Designing a minibinder against FabZ

This site on FabZ, the 3-hydroxyacyl-[acyl-carrier-protein] dehydratase of Sulfitobacter litoralis, mixes greasy side chains, charged groups and exposed backbone. A binder has to cover that patchwork while compensating polar atoms for the water they lose.

Target sequence: MAETYARADLDLIKKIIPHRDPFLMIDEVIEIDGYKSGVGIKNVRADDPILAGHFPDDPVFPGVLIIEAMGQTAGLVAGLGMRAYGSDGPVGRVALMTIDKVRLKHPVYGGDRLELHLQTLRGGPGARIWTFKGEAKVGSKTVCLAEFNGMHDTSQK

Starting 64-residue minibinder: GEVEYSSESVNYRLRFEKLRIRLMQDGKMDPEAREMLEKIQEALDEGDLEKVKLLFEMFYRVFN

Structure prediction before any mutation:
Amino acid sequence: MAETYARADLDLIKKIIPHRDPFLMIDEVIEIDGYKSGVGIKNVRADDPILAGHFPDDPVFPGVLIIEAMGQTAGLVAGLGMRAYGSDGPVGRVALMTIDKVRLKHPVYGGDRLELHLQTLRGGPGARIWTFKGEAKVGSKTVCLAEFNGMHDTSQK
Amino acid sequence: GEVEYSSESVNYRLRFEKLRIRLMQDGKMDPEAREMLEKIQEALDEGDLEKVKLLFEMFYRVFN
């Protein structure tokens, strides 16, 4: 299992996706199954500056940043999958083009552990078009749903 | 009851949040910047994406 990963720590994530502070939204990705699925983890800190400017009386993690975190998780899973099953050619990235079926169901607060469950609906080695289903959870509660559509992009080796 | 969001609406809301985060990180959240962000938020809440676009363009010219 030299080229496959069951999890990705922050160092590996930074090798696979281009996002950096303050816009890197995931801390870890666990339960990775090739290019097929993975669970991103965002530990929302109670002192996160993102919360401070988002309603003083009821600080919440902005809902669209949950969607961003799911997208980053999808990019990580696809990126690792292409590396694991790809060849010596340019690996590139899956560039997310559109987001559909977005539901923001429940607020997320400081102290929450956000699980970003991503499942590849269409994609794999050699695929030009990728589609993902995302479900964000806190405990057993679904807080956000979305579908992501992307394309394999080799221009950013 | 939740509402399904369009891809365009999600993209503008993401742009808003990224701008807010950048301003906070750079220490540039002065009263004028805050007022402009509030106007953008109000336009987003109203679903008036044309107004959102115009307000972003104004913000860029004033605060770049």
């Amino acid at each position: 299992m030299a080229e496959t990963y069951a999890r990705a720590d922050l160092d590996l994530i930074k090798k696979i996706i281009p996002h950096r502070d303050p816009f890197l939204m995931i801390d870890e990705v666990i339960e990775i199954d090739g290019y097929k699925s993975g669970v991103g983890i965002k530990n929302v800190r109670a002192d996160d500056p993102i919360l401070a400017g988002h309603f003083p009386d009821d600080p919440v993690f902005p809902g669209v940043l949950i969607i961003e975190a799911m997208g980053q998780t999808a990019g990580l899973v696809a990126g690792l999958g292409m590396r694991a099953y790809g060849s010596d050619g340019p690996v590139g990235r899956v560039a997310l083009m559109t987001i559909d079926k977005v539901r923001l169901k429940h607020p997320v607060y400081g102290g929450d552990r956000l699980e970003l469950h991503l499942q590849t609906l269409r994609g794999g080695p050699g695929a030009r078009i990728w589609t993902f289903k995302g479900e964000a959870k806190v405990g057993s509660k679904t807080v956000c749903l979305a579908e992501f559509n992307g394309m394999h992009d080799t221009s950013q080796k | 009851g939740e509402v399904e969001y369009s891809s365009e609406s999600v993209n503008y809301r993401l742009r808003f949040e990224k701008l807010r985060i950048r301003l906070m990180q750079d220490g540039k959240m002065d009263p004028e910047a805050r007022e402009m962000l509030e106007k953008i938020q109000e336009a987003l809440d109203e679903g008036d994406l044309e107004k959102v676009k115009l307000l972003f363009e104004m913000f860029y010219r004033v605060f770049n």

All structures and all gains or losses in binding were computed predictions, with no measurement to confirm them.

The starting binder touched FabZ through its N-terminal loop and first helix. Each step was compared with the baseline, meaning the best design up to that point, and all changes were made to the binder.

Step 1, K18F+D30S, came out ahead in the prediction and became the baseline. In helix 1, Lys18 had touched only the target's Phe23, whereas Phe18 also reached Leu65 and Glu68. An aromatic ring plausibly suited this largely nonpolar patch. Loop position 30 made no lasting contact, although its contribution was not isolated.

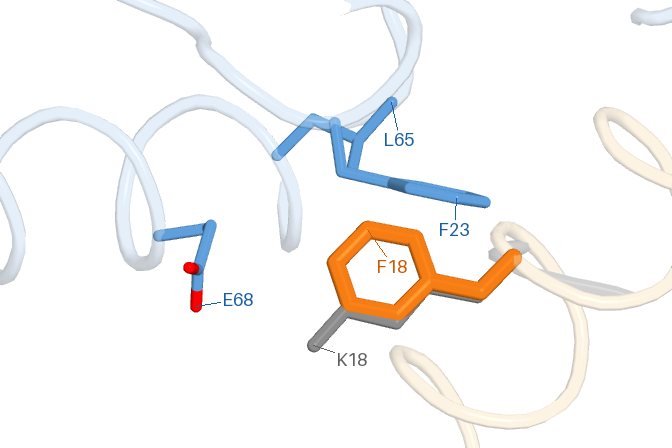
K18F beside target Phe23, Leu65 and Glu68, with the old side chain gray, the new one orange and the target's residues blue. These views use one predicted model apiece and draw its polar contacts as dashes; the text follows the consensus of the predictions, so the two can differ.

Step 2 tried Q41H, which also finished ahead and was kept. Gln41 in helix 2 had no steady partner, but histidine hydrogen-bonded to the backbone of target Phe55. Binder Arg34 and Glu38 settled against that residue too, suggesting that a second helix had joined the interface.

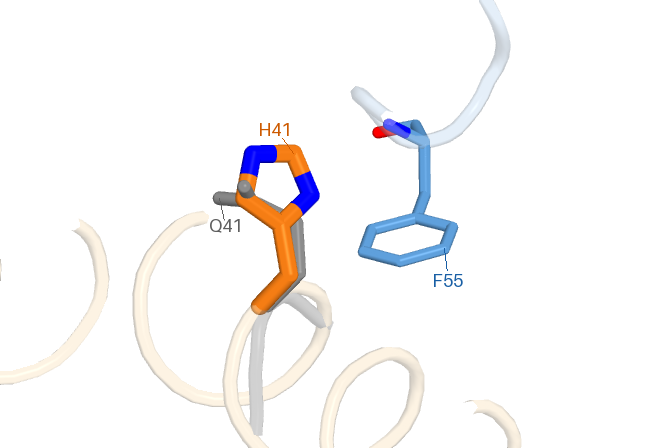
Q41H with target Phe55.

With R22D+Q25E, step 3 fell behind. Binder Arg22 in helix 1 had rested on target Phe23, which the shorter aspartate only grazed. Position 25 still touched target Pro22, while binder Arg34 left target Phe55. Lost packing or the added negative charge could have been responsible.

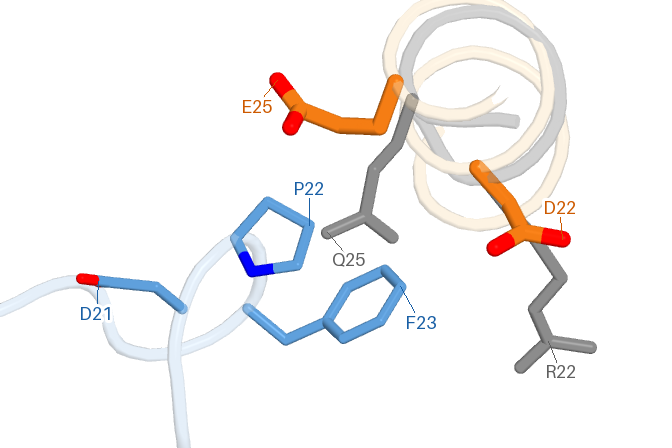
R22D+Q25E near target Asp21, Pro22 and Phe23.

Step 4, E17L+R34L, landed far behind in the prediction. Binder Glu17 in helix 1 had hydrogen-bonded to target His54 and lain against Pro62 and Leu65, while binder Arg34 had touched target Phe55 and formed a salt bridge with Asp57. Leucine can supply neither polar interaction, but the variant could not be placed reliably, so the explanation remained tentative.

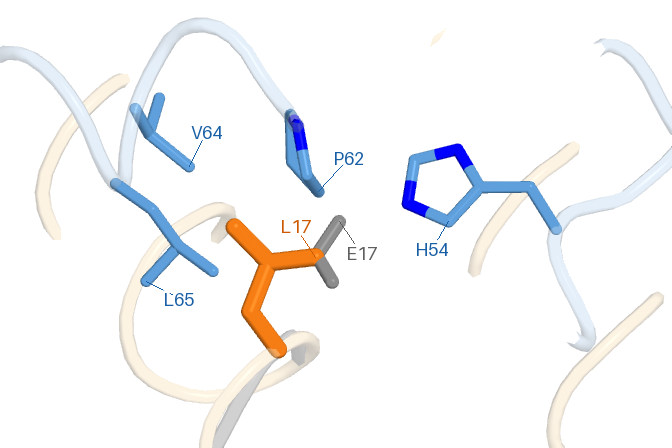
E17L superimposed on the earlier design's pose, with target His54, Pro62, Val64 and Leu65.

E2D+E17D put step 5 far behind as well, again without a trustworthy binding geometry. Glu2 in the binder's loop had formed a salt bridge with target Arg103. Both changes kept the charge while removing one carbon, so reach may have mattered. Position 17 was common to steps 4 and 5, but was never changed alone.

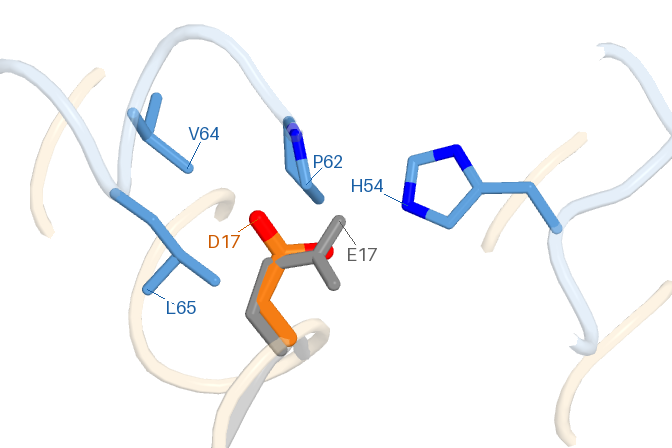
E17D overlaid on the earlier design's pose, with target His54, Pro62, Val64 and Leu65.

Step 6 introduced Y5W+Q25S and moved ahead, giving a new baseline. Tyr5 in the binder's loop had contacted target Val64, Val102 and Leu104. Tryptophan kept these and added Gly63 and Ile67, while binder Ser25 nearly let go of target Pro22. Fuller coverage of a hydrophobic surface by the larger ring seemed the likelier explanation, though the changes came together.

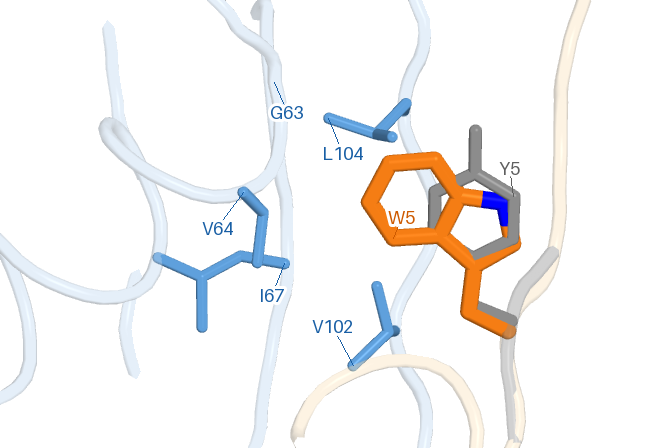
Y5W among target Gly63, Val64, Ile67, Val102 and Leu104.

In step 7, V3I+L14K came out far behind. Binder loop position 3 kept its backbone hydrogen bond to target Leu104. In helix 1, Leu14 had touched target Val64 and Glu68, and lysine gave up the valine contact while forming a salt bridge with the glutamate.

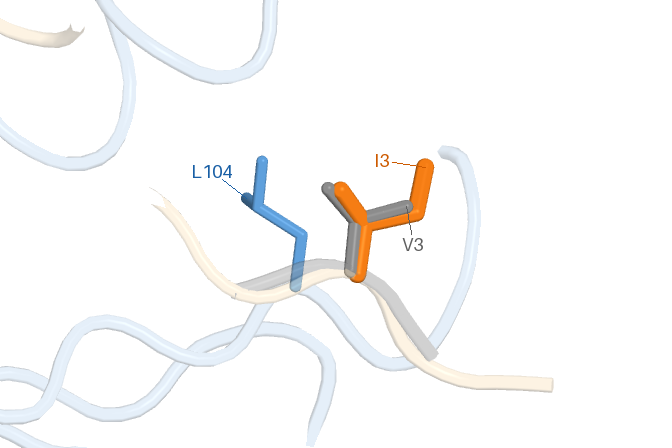
V3I with target Leu104.

Step 8 tested L14K alone and likewise trailed by a wide margin, so this change was sufficient for a large loss. The salt bridge to target Glu68 formed again, but probably did not repay the cost of stripping water from lysine and losing leucine's fit against Val64.

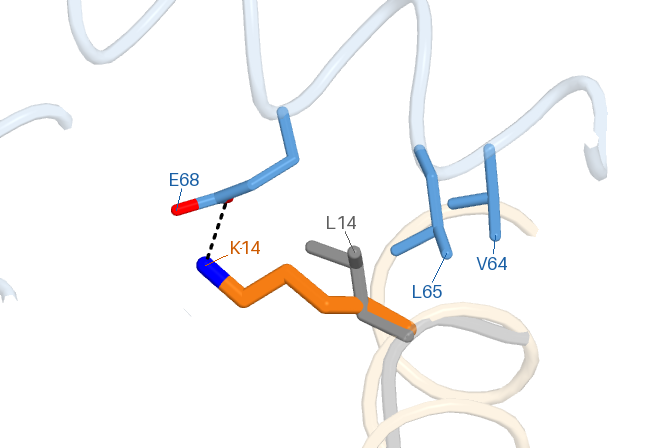
L14K beside target Val64, Leu65 and Glu68.

The prediction placed step 9, V3F+F18L, behind the baseline. The backbone bond at binder position 3 survived, but Leu18 touched only target Phe23, losing Leu65 and Glu68. That echoed the limited contacts of the original lysine and supported a preference for the ring, although a cost from Phe3 could not be excluded.

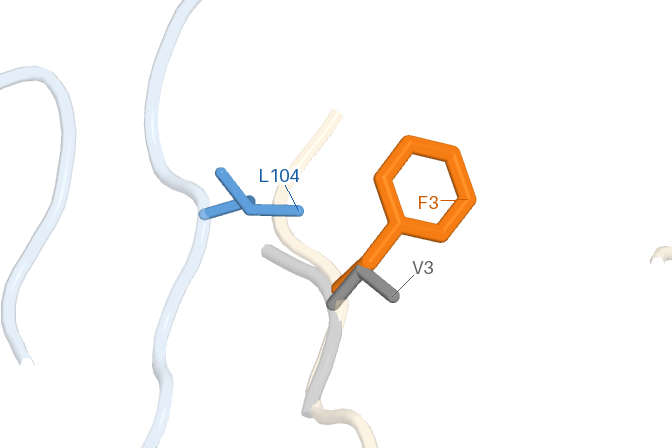
V3F with target Leu104.

Step 10, E2W+V3I, came out ahead, and both changes were carried forward. Binder Trp2 gave up the salt bridge to target Arg103 but still lay against it and Lys105, and it newly reached Leu104, Thr142 and Leu145. Binder Ile3 retained the backbone bond, and Ser7 gained a hydrogen bond to target Asp100. Broad packing may have been worth more than an ion pair competing with water, though tryptophan was not tested separately.

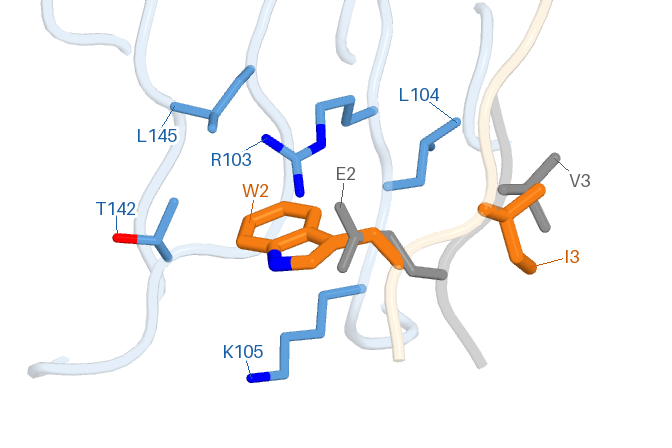
E2W+V3I with target Arg103, Leu104, Lys105, Thr142 and Leu145.

M24L+R34K left step 11 about level, so the baseline stood. Position 24 in helix 1 only brushed the target with either side chain. Binder Arg34 had by now been hydrogen-bonding to the backbone of target Gly53, and lysine lost that contact, which suggested it was dispensable.

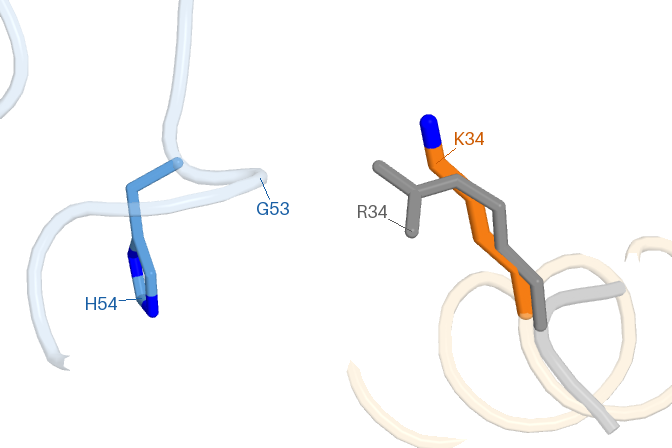
R34K near target Gly53 and His54.

Step 12 combined E4R+R34K and dropped far behind. Glu4 in the binder's loop had only skimmed target Val102 and Arg103, and the variant gave no dependable model of the complex. Since R34K had been tolerated in step 11, suspicion fell on E4R.

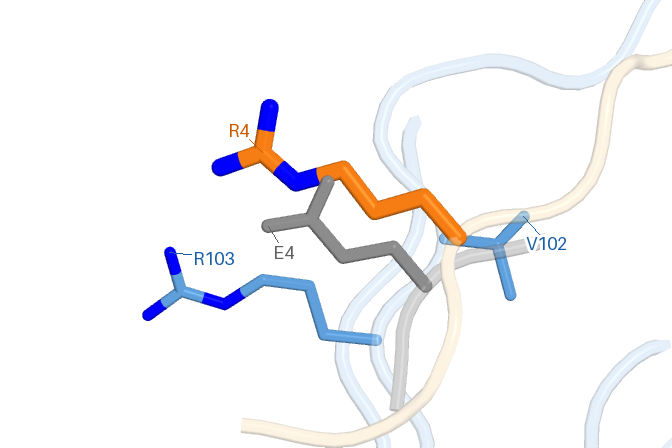
E4R placed on the earlier design's pose, with target Val102 and Arg103.

Step 13 repeated L14K on the newer baseline and came out behind. Lysine again traded contact with target Val64 for a salt bridge to Glu68, and binder Arg34 lost target Gly53. The setback was smaller than before but pointed to the same preference for a nonpolar side chain.

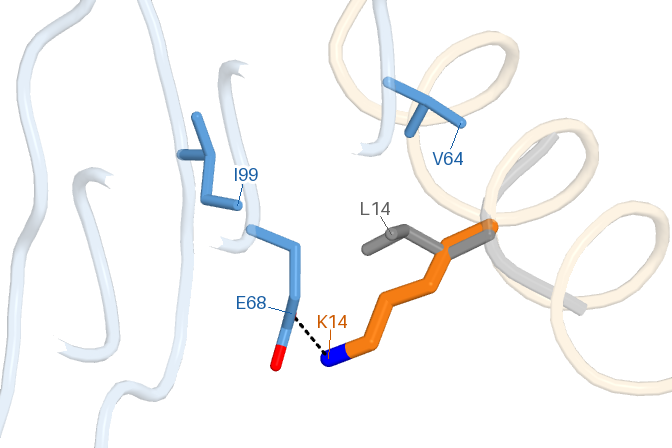
L14K with target Val64, Glu68 and Ile99.

On its own in step 14, E4R ended far behind in the prediction. It put a positive charge close to target Arg103, and binder Arg22 and Arg34 lost their contacts with target Phe23 and Gly53, respectively. Repulsion was the likely cause, since charge can matter even where a side chain hardly touches.

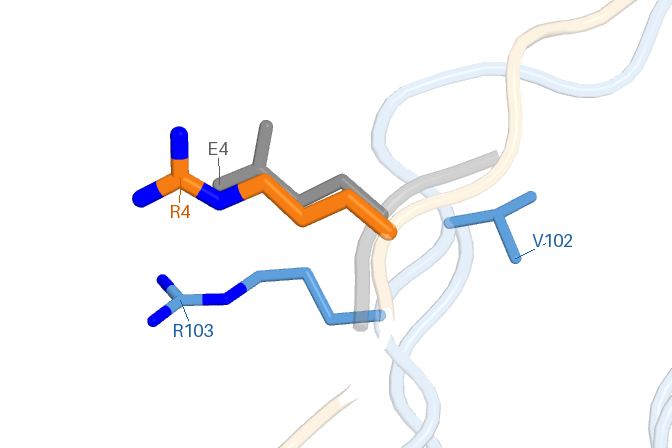
E4R beside target Val102 and Arg103.

Step 15, E38G, roughly tied with the baseline and was not adopted. Glu38 in helix 2 no longer had a steady target contact, and glycine only grazed target Phe55. Binder Arg34 gained a salt bridge to target Asp57 with no evident net benefit.

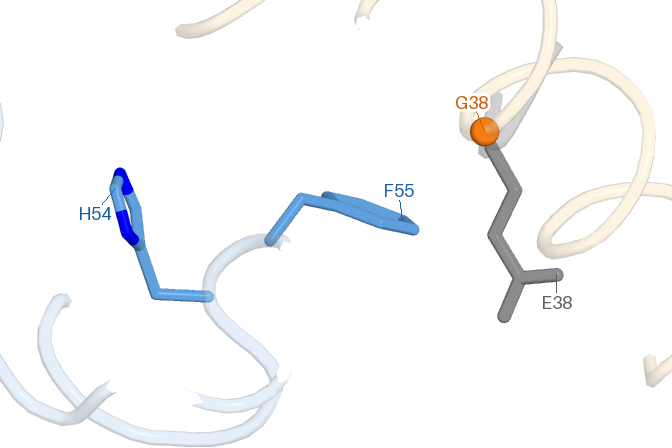
E38G near target His54 and Phe55.

For step 16, E4R+F56L came out far behind. Position 56 in helix 3 had no stable contact before or after, while binder Arg4 again sat close to target Arg103. The apparent charge clash could account for the result, leaving the effect of F56L unknown.

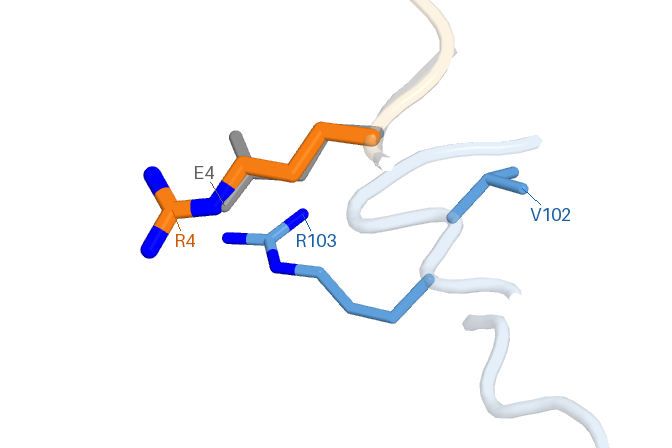
E4R with target Val102 and Arg103.

The best design overall came from step 10. It carried E2W+V3I+Y5W+K18F+Q25S+D30S+Q41H and came out far ahead of the start in the prediction, with a confidently modelled interface.

Final sequence: GWIEWSSESVNYRLRFEFLRIRLMSDGKMSPEAREMLEKIHEALDEGDLEKVKLLFEMFYRVFN

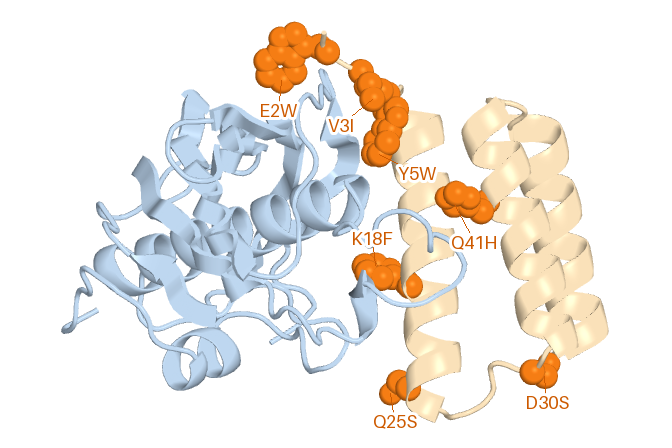
The whole final complex, with the target pale blue, the binder pale orange and side chains that differ from the start as orange spheres.

Taken together, the predictions favored a binder whose loop paired its backbone at positions 3 and 5 with target Leu104 and Val102, with large aromatics at 2 and 5. In helix 1 they favored nonpolar Leu14 against target Val64 and aromatic Phe18 against target Phe23, and probably a full-length glutamate at 17 and arginine at 22. In helix 2 they favored His41 beside target His54 and Phe55. Binder Ser7, Arg20 and Ile21 also made contacts but were never varied, while positions 24, 34 and 38 appeared tolerant. The clearest things to avoid were arginine at 4, next to target Arg103, and lysine at 14, even though it made a salt bridge.